# Nanobody design against a Sphingomonas DUF6894 domain-containing protein

Target, the DUF6894 domain-containing protein: MARYFFHLNQCGSVTADLEGLDLPDLSAGRETAITAARDVMCGELLNGALCLGCHIDIADAKGHVLLTVRFIDAVHVTGL

Starting nanobody, numbered sequentially along the chain: EVQLVESGGGLVQAGGSLRLSCVASGISYGFFMRAWYRQPPGNERDWVATILAGVTNYADSVKGRFTVSRDNAKNTLYLQMNSLEPEDTATYYCWDSYQKIWGQGTLVTVSS

A model of the two together, with the target as the first chain:
């Protein structure tokens, strides 16, 4: 168990996770960030927008970014 | 505009239970992180619980007694509070990180 912090970056606008989540490992953190990214994208689509260049940074308690999950990596895009 | 409205507060005896609701109203399609905070009388606002992508986290003082859940169809966040103690007396606030808004709060009073 470790505490991970999920910071949403929407084209430079940061929504910081101040309290964090307790998860078994970074792999669980990655899956959480993928789900969170898809949740954000669902809301954007209902407003007629989609930012595939957004990302979620997974950080430790010292503020070190351990992994970045890009929105484009959370979905499979076809038909372009 | 998006608003958060808390409800379910009241007076309860120690050892009792309450369920708080936080309803998001207005046009809000975005969701990232939502949280419960509380402000005891004469004190600062303290973090209680967070939900993000279906994963929950709790302050140590409430762990095992409080449970957060969400009903996406009703756009409602719940806080189930069990085994209430006088120290849980506070105004409880809902926070939405995506919209960066607070609710107006609901008062919970736990008597001994």
């Amino acid at each position: 168990m470790a505490r991970y912090f999920f910071h949403l970056n929407q084209c430079g606008s940061v929504t910081a996770d101040l309290e964090g989540l307790d998860l078994p490992d970074l792999s669980a953190g990655r899956e959480t960030a993928i789900t969170a990214a898809r949740d954000v994208m669902c809301g954007e689509l209902l407003n007629g927008a989609l930012c595939l260049g957004c990302h979620i940074d997974i950080a430790d308690a010292k503020g070190h970014v351990l992994l970045t999950v890009r929105f484009i990596d959370a979905v499979h895009v076809t038909g372009l | 505009e998006v608003q958060l409205v808390e409800s379910g507060g009241g007076l309860v005896q120690a050892g009792g239970s309450l369920r708080l609701s936080c309803v998001a109203s207005g046009i809000s399609y975005g969701f990232f992180m939502r949280a419960w905070y509380r402000q005891p009388p004469g004190n600062e606002r303290d973090w209680v619980a967070t939900i993000l992508a279906g994963v929950t986290n709790y302050a140590d003082s409430v762990k095992g007694r409080f449970t957060v859940s969400r009903d996406n169809a009703k756009n409602t966040l719940y806080l189930q509070m069990n085994s209430l103690e006088p120290e849980d007396t506070a105004t409880y606030y809902c926070w939405d990180s995506y919209q960066k808004i607070w609710g107006q709060g609901t008062l919970v009073t736990v008597s001994s």

All structures and binding effects here were computed, not measured, and may be mistaken.

## CDR1, CDR2 and neighboring positions

Round 1 changed the binder's CDR2 with V55T, which was predicted to impair binding. V55 had rested against target L21 and L23, whereas T55 reached only L21. Binder L52 picked up target T32, but binder K100 lost its hydrogen bond to target T15. Trading a methyl for a hydroxyl may have cost nonpolar contact without supplying a polar partner here. The starting design remained the template, the running best on which changes were made.

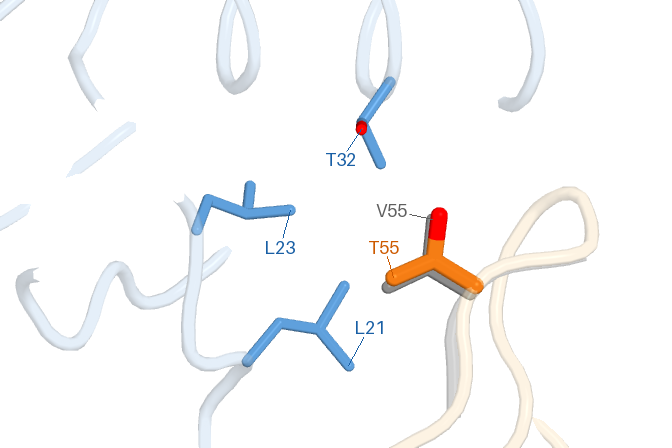
V55T with target L21, L23 and T32, showing the old side chain in gray, the new in orange and target residues in blue. The close-ups each come from a single predicted structure, whose polar contacts are dashed; some don't hold up in repeat predictions, and the text doesn't count them.

Round 2 combined Y29W, F31K, F32V and M33Y in CDR1 and was computed to be strongly unfavorable. F32 had nestled among target F6, L8, T15, A36, V40 and I56; valine kept only V40. Position 29 traded target G43, L46 and N47 for E44, and K31 found no steady partner. Although Y33 hydrogen-bonded to target D17, the binder shifted and lost its hydrogen bonds to target G20 and T15. Removing the F32 ring plausibly contributed, but this round did not isolate it.

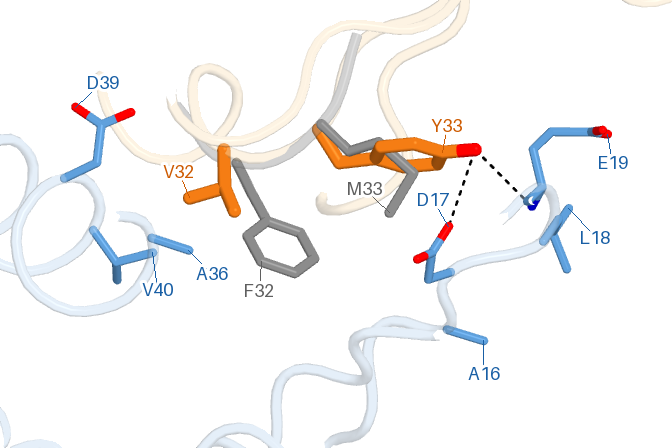
F32V and M33Y with target residues including D17, E19, A36 and V40.

In round 3, the CDR2 change L52I left predicted binding about the same, and the template was kept. Isoleucine preserved leucine's contacts with target F6 and L21 and added D17, while binder V55 lost target L23. A similarly sized hydrophobic side chain apparently did much the same job.

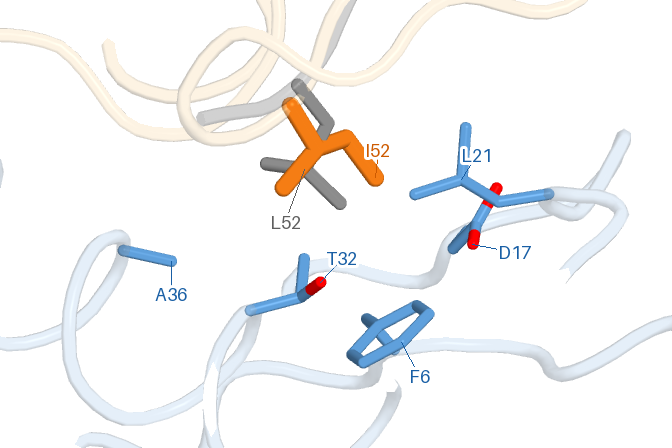
L52I with target F6, D17, L21, T32 and A36.

Round 4 tried M33V in CDR1, a change computed to be unfavorable. Methionine had lain against target D17, but the shorter valine made no steady contact. Binder F32 lost target F6, binder K100 lost its bond to target T15, and binder N57 moved its hydrogen bond from the backbone of target G20 to that of D22. Methionine's reach may have helped seat the surrounding loops.

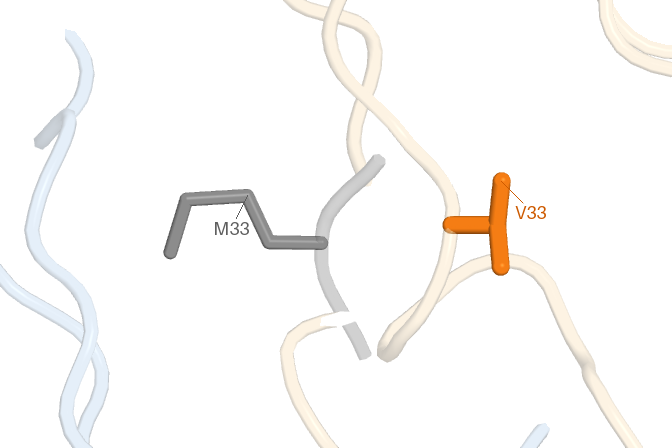
M33V, with the old binder laid onto the new pose.

Round 5 paired G30I and F32Y in CDR1 with S97A and Y98R in CDR3, and was predicted to impair binding severely. In the template, F32 and Y98 both contacted target L8 and V40, while G30 and S97 only grazed the target. The variant could not be placed reliably, so its contacts were unknown. A hydroxyl and a positive charge may have suited that nonpolar patch poorly, though no single change could be blamed.

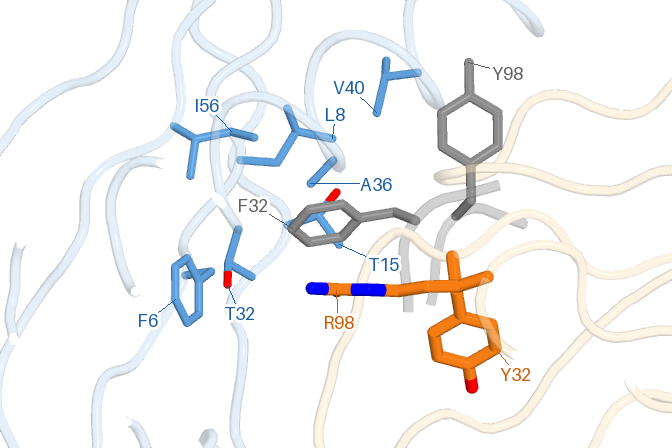
F32Y and Y98R with target residues including F6, L8, V40 and I56.

L52A, in round 6, was computed to be highly unfavorable. No dependable binding arrangement emerged once the leucine against target F6 and L21 was cut back to a methyl group. Since isoleucine had been tolerated, the result suggested a need for hydrophobic bulk.

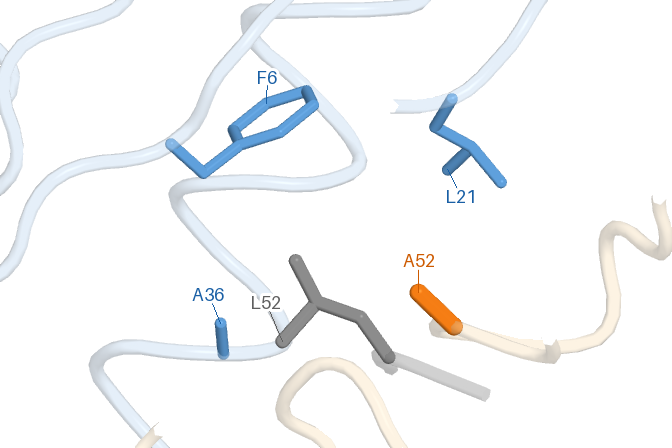
L52A with target F6, L21 and A36.

Round 7 made Y29F in CDR1 and was computed to be roughly neutral, leaving the template unchanged. Tyrosine had leaned on target G43, L46 and N47, whereas phenylalanine only brushed G43. Those contacts therefore seemed to contribute little.

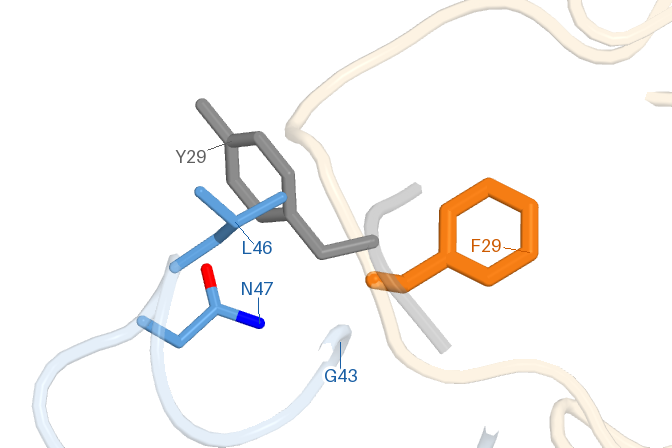
Y29F with target G43, L46 and N47.

Round 8 introduced L52N, which was predicted to impair binding greatly. The model gave no trustworthy placement of the binder. Asparagine is close to leucine in size but polar, so target F6 and L21 appeared to need a nonpolar partner as well as one that filled the space.

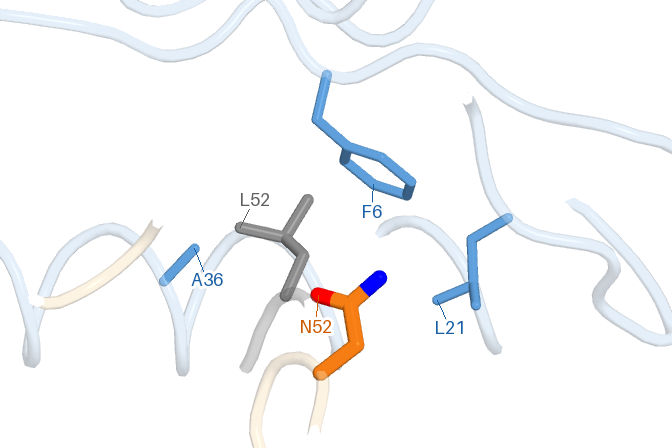
L52N with target F6, L21 and A36.

In round 9, T50R in CDR2 was computed to be unfavorable. Threonine had scarcely reached target E19. Arginine lay against it, formed a salt bridge with target D17 and hydrogen-bonded to the target's G20 backbone, and binder S28 and F31 gained hydrogen bonds too. However, binder M33 lost target D17, and binder L52 lost target F6 and L21. The new polar contacts apparently did not repay the displaced packing.

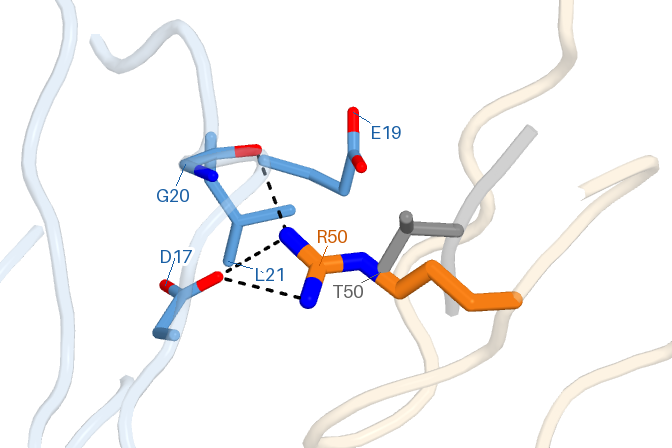
T50R with target D17, E19, G20 and L21.

Round 10 tested F32L alone, and it was predicted to impair binding sharply. Of the target pocket that had surrounded the ring, leucine touched only V40, and binder K100 again lost its bond to target T15. Hydrophobicity alone seemed insufficient: the pocket probably needed the breadth and flat shape of phenylalanine.

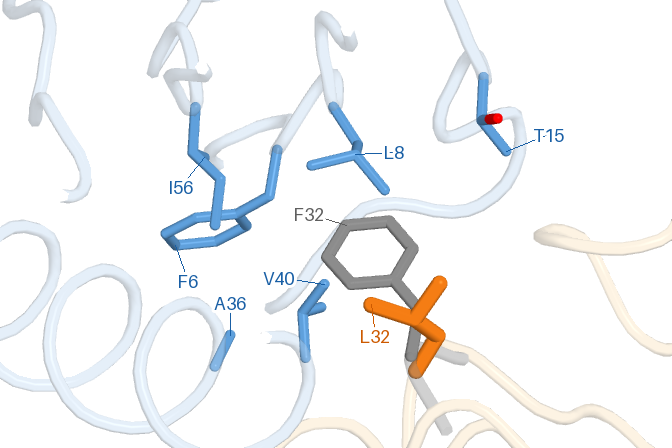
F32L with target F6, L8, T15, A36, V40 and I56.

## The loops facing the target's helix and strands

Round 11 joined M33K and R34M in CDR1 to L52A and N57S in CDR2, a set computed to be strongly unfavorable. In the template, M33 had met target D17, N57 had met target G20 and L21, and R34 had no steady partner. The variant yielded no reliable complex. L52A had done similar damage alone and could have accounted for the result, leaving the other changes unjudged.

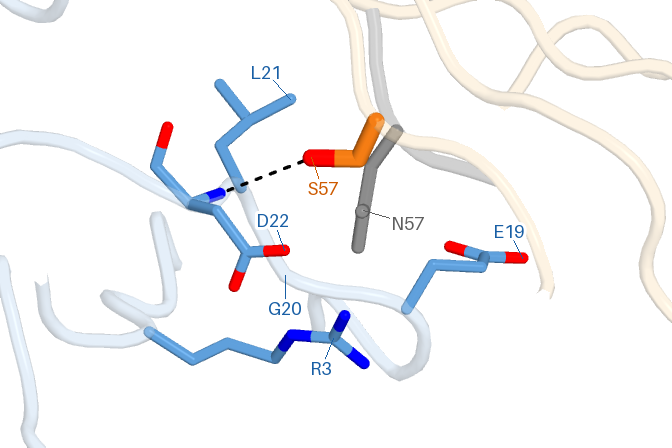
N57S with target R3, E19, G20, L21 and D22.

Round 12 brought together Y29F, F31Y, M33L and L52E and was predicted to impair binding severely. The binder's placement was too uncertain for contacts to be read. Y29F had been neutral alone, and L52E was the likeliest suspect because it put a charge where leucine had met target F6 and L21. That inference fitted L52N but was not tested separately.

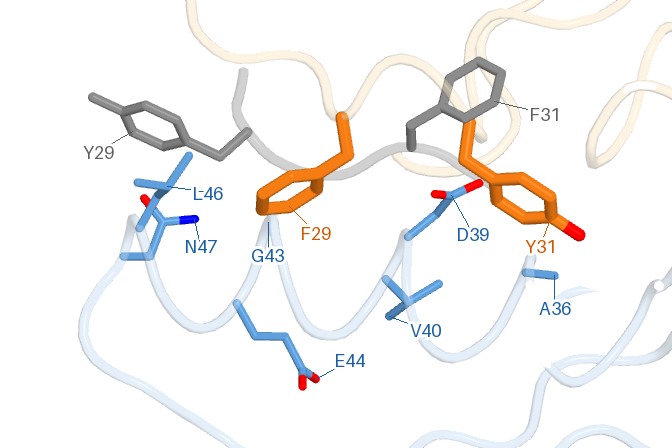
Y29F and F31Y laid onto the template's pose, with target residues including D39, V40, G43 and N47.

Y29L, L52V, A53L and N57Q made up round 13 and were computed to be very unfavorable. No convincing complex formed in the model. A53 had sat close against target helix residues T32, T35 and A36, where leucine may have been too bulky, while valine at binder position 52 may have been too short. These effects could not be separated.

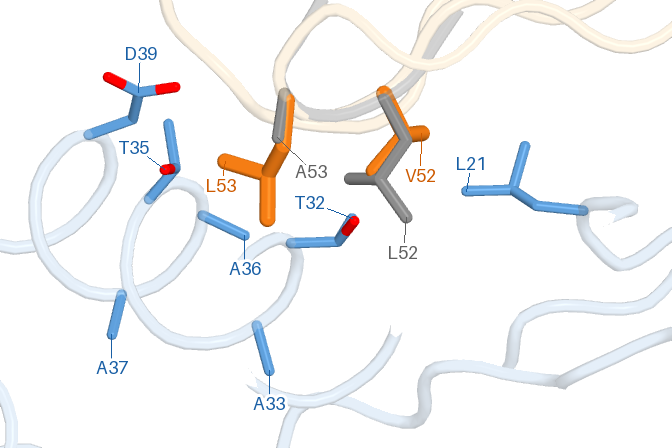
A53L and L52V laid onto the template's pose, with target residues including L21, T32, T35 and A36.

Round 14 combined F31Y, R34M, V55T and Y98L, and was predicted to improve binding. F31 had only skimmed target D39 and V40, whereas Y31 lay against D39 and hydrogen-bonded to it. T55 kept target L21 and L23 and added a hydrogen bond to T32, and binder L52 gained target T32 and A36. Position 34 still had no steady contact, and L98 only brushed target L8 and Q10, giving up tyrosine's firmer contact with L8 and V40.

V55T had been unfavorable alone, when it made no bond to target T32, so its value may have depended on its neighbors. Tyrosine's hydroxyl is a natural partner for aspartate, but credit belonged to the set. All four changes were carried forward as the new template.

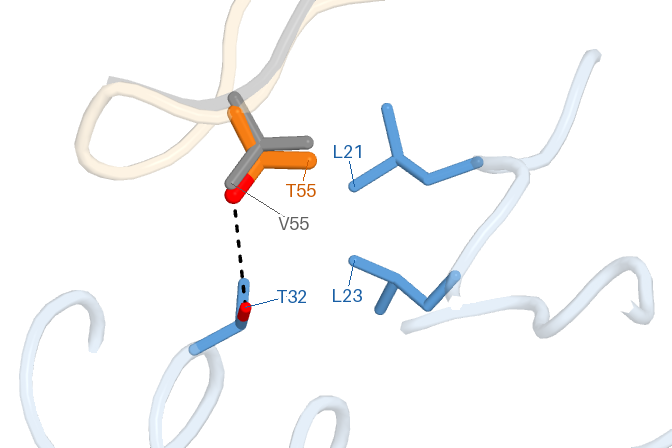
V55T with target L21, L23 and T32.

## CDR2 and the target's charged edge

Round 15 added N57D in CDR2, which was computed to be favorable. Asparagine had hydrogen-bonded to the backbone of target G20. Aspartate bonded to the backbone of target D22 instead, kept L21 and formed a salt bridge with target R3. Binder Y37, in the framework, gained a hydrogen bond to target E19, and binder T50 gained target L21, while binder T55 lost target L21 and L23. The salt bridge and accompanying adjustments presumably outweighed repulsion from the nearby target D22. N57D joined the template.

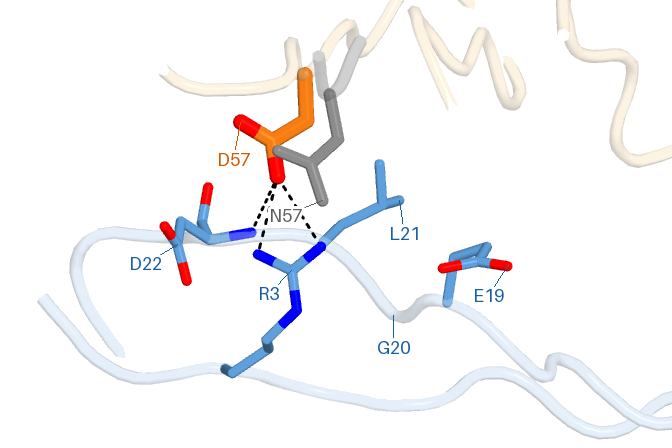
N57D with target R3, E19, G20, L21 and D22.

Round 16 applied Y29T, L52S, A53V and S97G, and was predicted to impair binding greatly. The template's L52 had contacted target F6, L21, T32 and A36, with binder A53 against target T35 and A36. The variant could not be positioned with confidence. A small, polar serine at position 52 fitted the earlier losses there, though crowding by V53 or the other changes may have contributed.

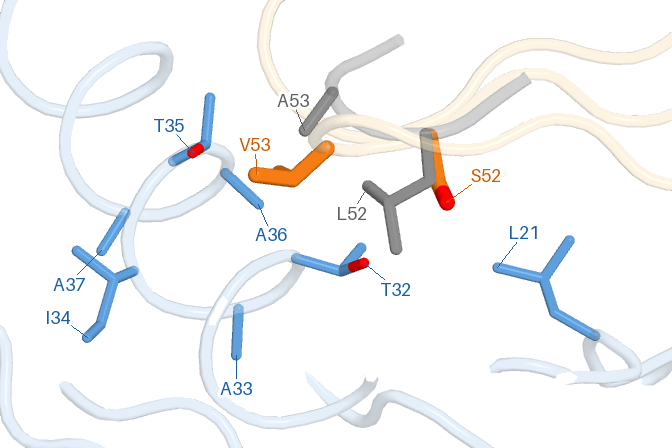
A53V and L52S laid onto the template's pose, with target residues including L21, T32, T35 and A36.

Round 17 tried M33K, M34Q, L52I and Q99R, which together left predicted binding essentially unchanged. Where methionine had simply touched target D17, K33 formed salt bridges with D17 and E19. I52 retained target F6, L21 and T32 but lost A36, and binder positions 34 and 99 still made no steady contact. The cost of stripping water from the charged groups may have offset the salt bridges, but the contacts did not settle this. None of these changes was kept.

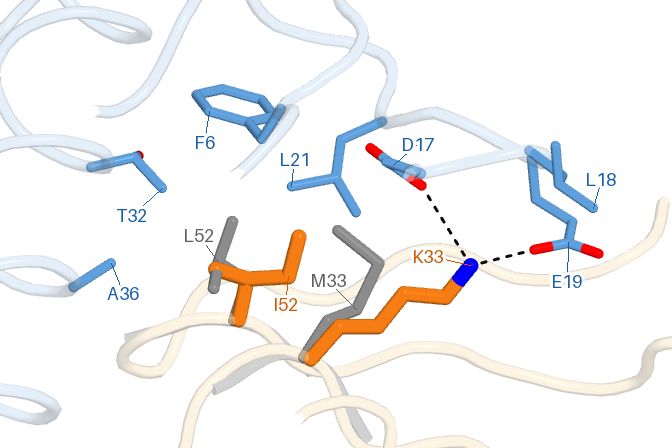
L52I and M33K with target residues including F6, D17, E19 and L21.

## The whole interface

The best design was the template from round 15, carrying F31Y, R34M, V55T, N57D and Y98L. It was predicted to bind far better than the starting nanobody, and its interface was modelled with confidence.

Final sequence: EVQLVESGGGLVQAGGSLRLSCVASGISYGYFMMAWYRQPPGNERDWVATILAGTTDYADSVKGRFTVSRDNAKNTLYLQMNSLEPEDTATYYCWDSLQKIWGQGTLVTVSS

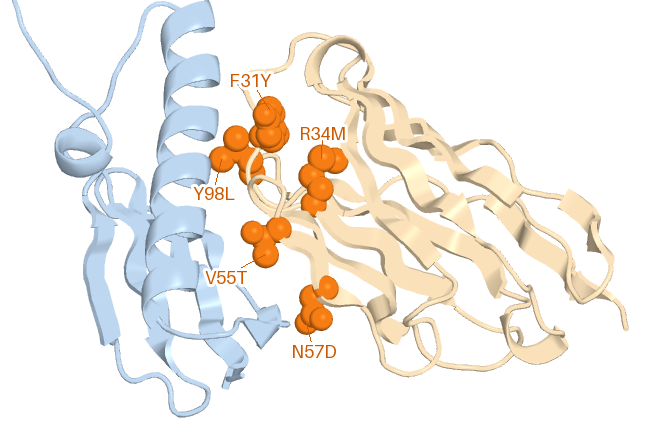
The final complex, with the target in pale blue, the binder in pale orange and side chains that differ from the start as orange spheres.

The predictions favored a binder built on two hydrophobic anchors. Position 32 did best with phenylalanine, which in the final design sat among target L8, A36, V40 and I56. Position 52 called for leucine or isoleucine against target F6 and L21.

Around those anchors, the predictions favored polar groups with specific partners. The clearest case was aspartate at binder position 57, facing target R3. Binder Y31 and T55, hydrogen-bonded to target D39 and T32 respectively, were supported only as part of a set. Position 33 seemed to need a side chain long enough to reach target D17. A small residue at 53 appeared safer against the helix, although larger ones were tried only in combinations, and position 29 tolerated losing its hydroxyl.

The predictions argued against smaller aliphatic residues at binder position 32, small or polar residues at 52, and added charges that displace an anchor, as arginine at 50 did.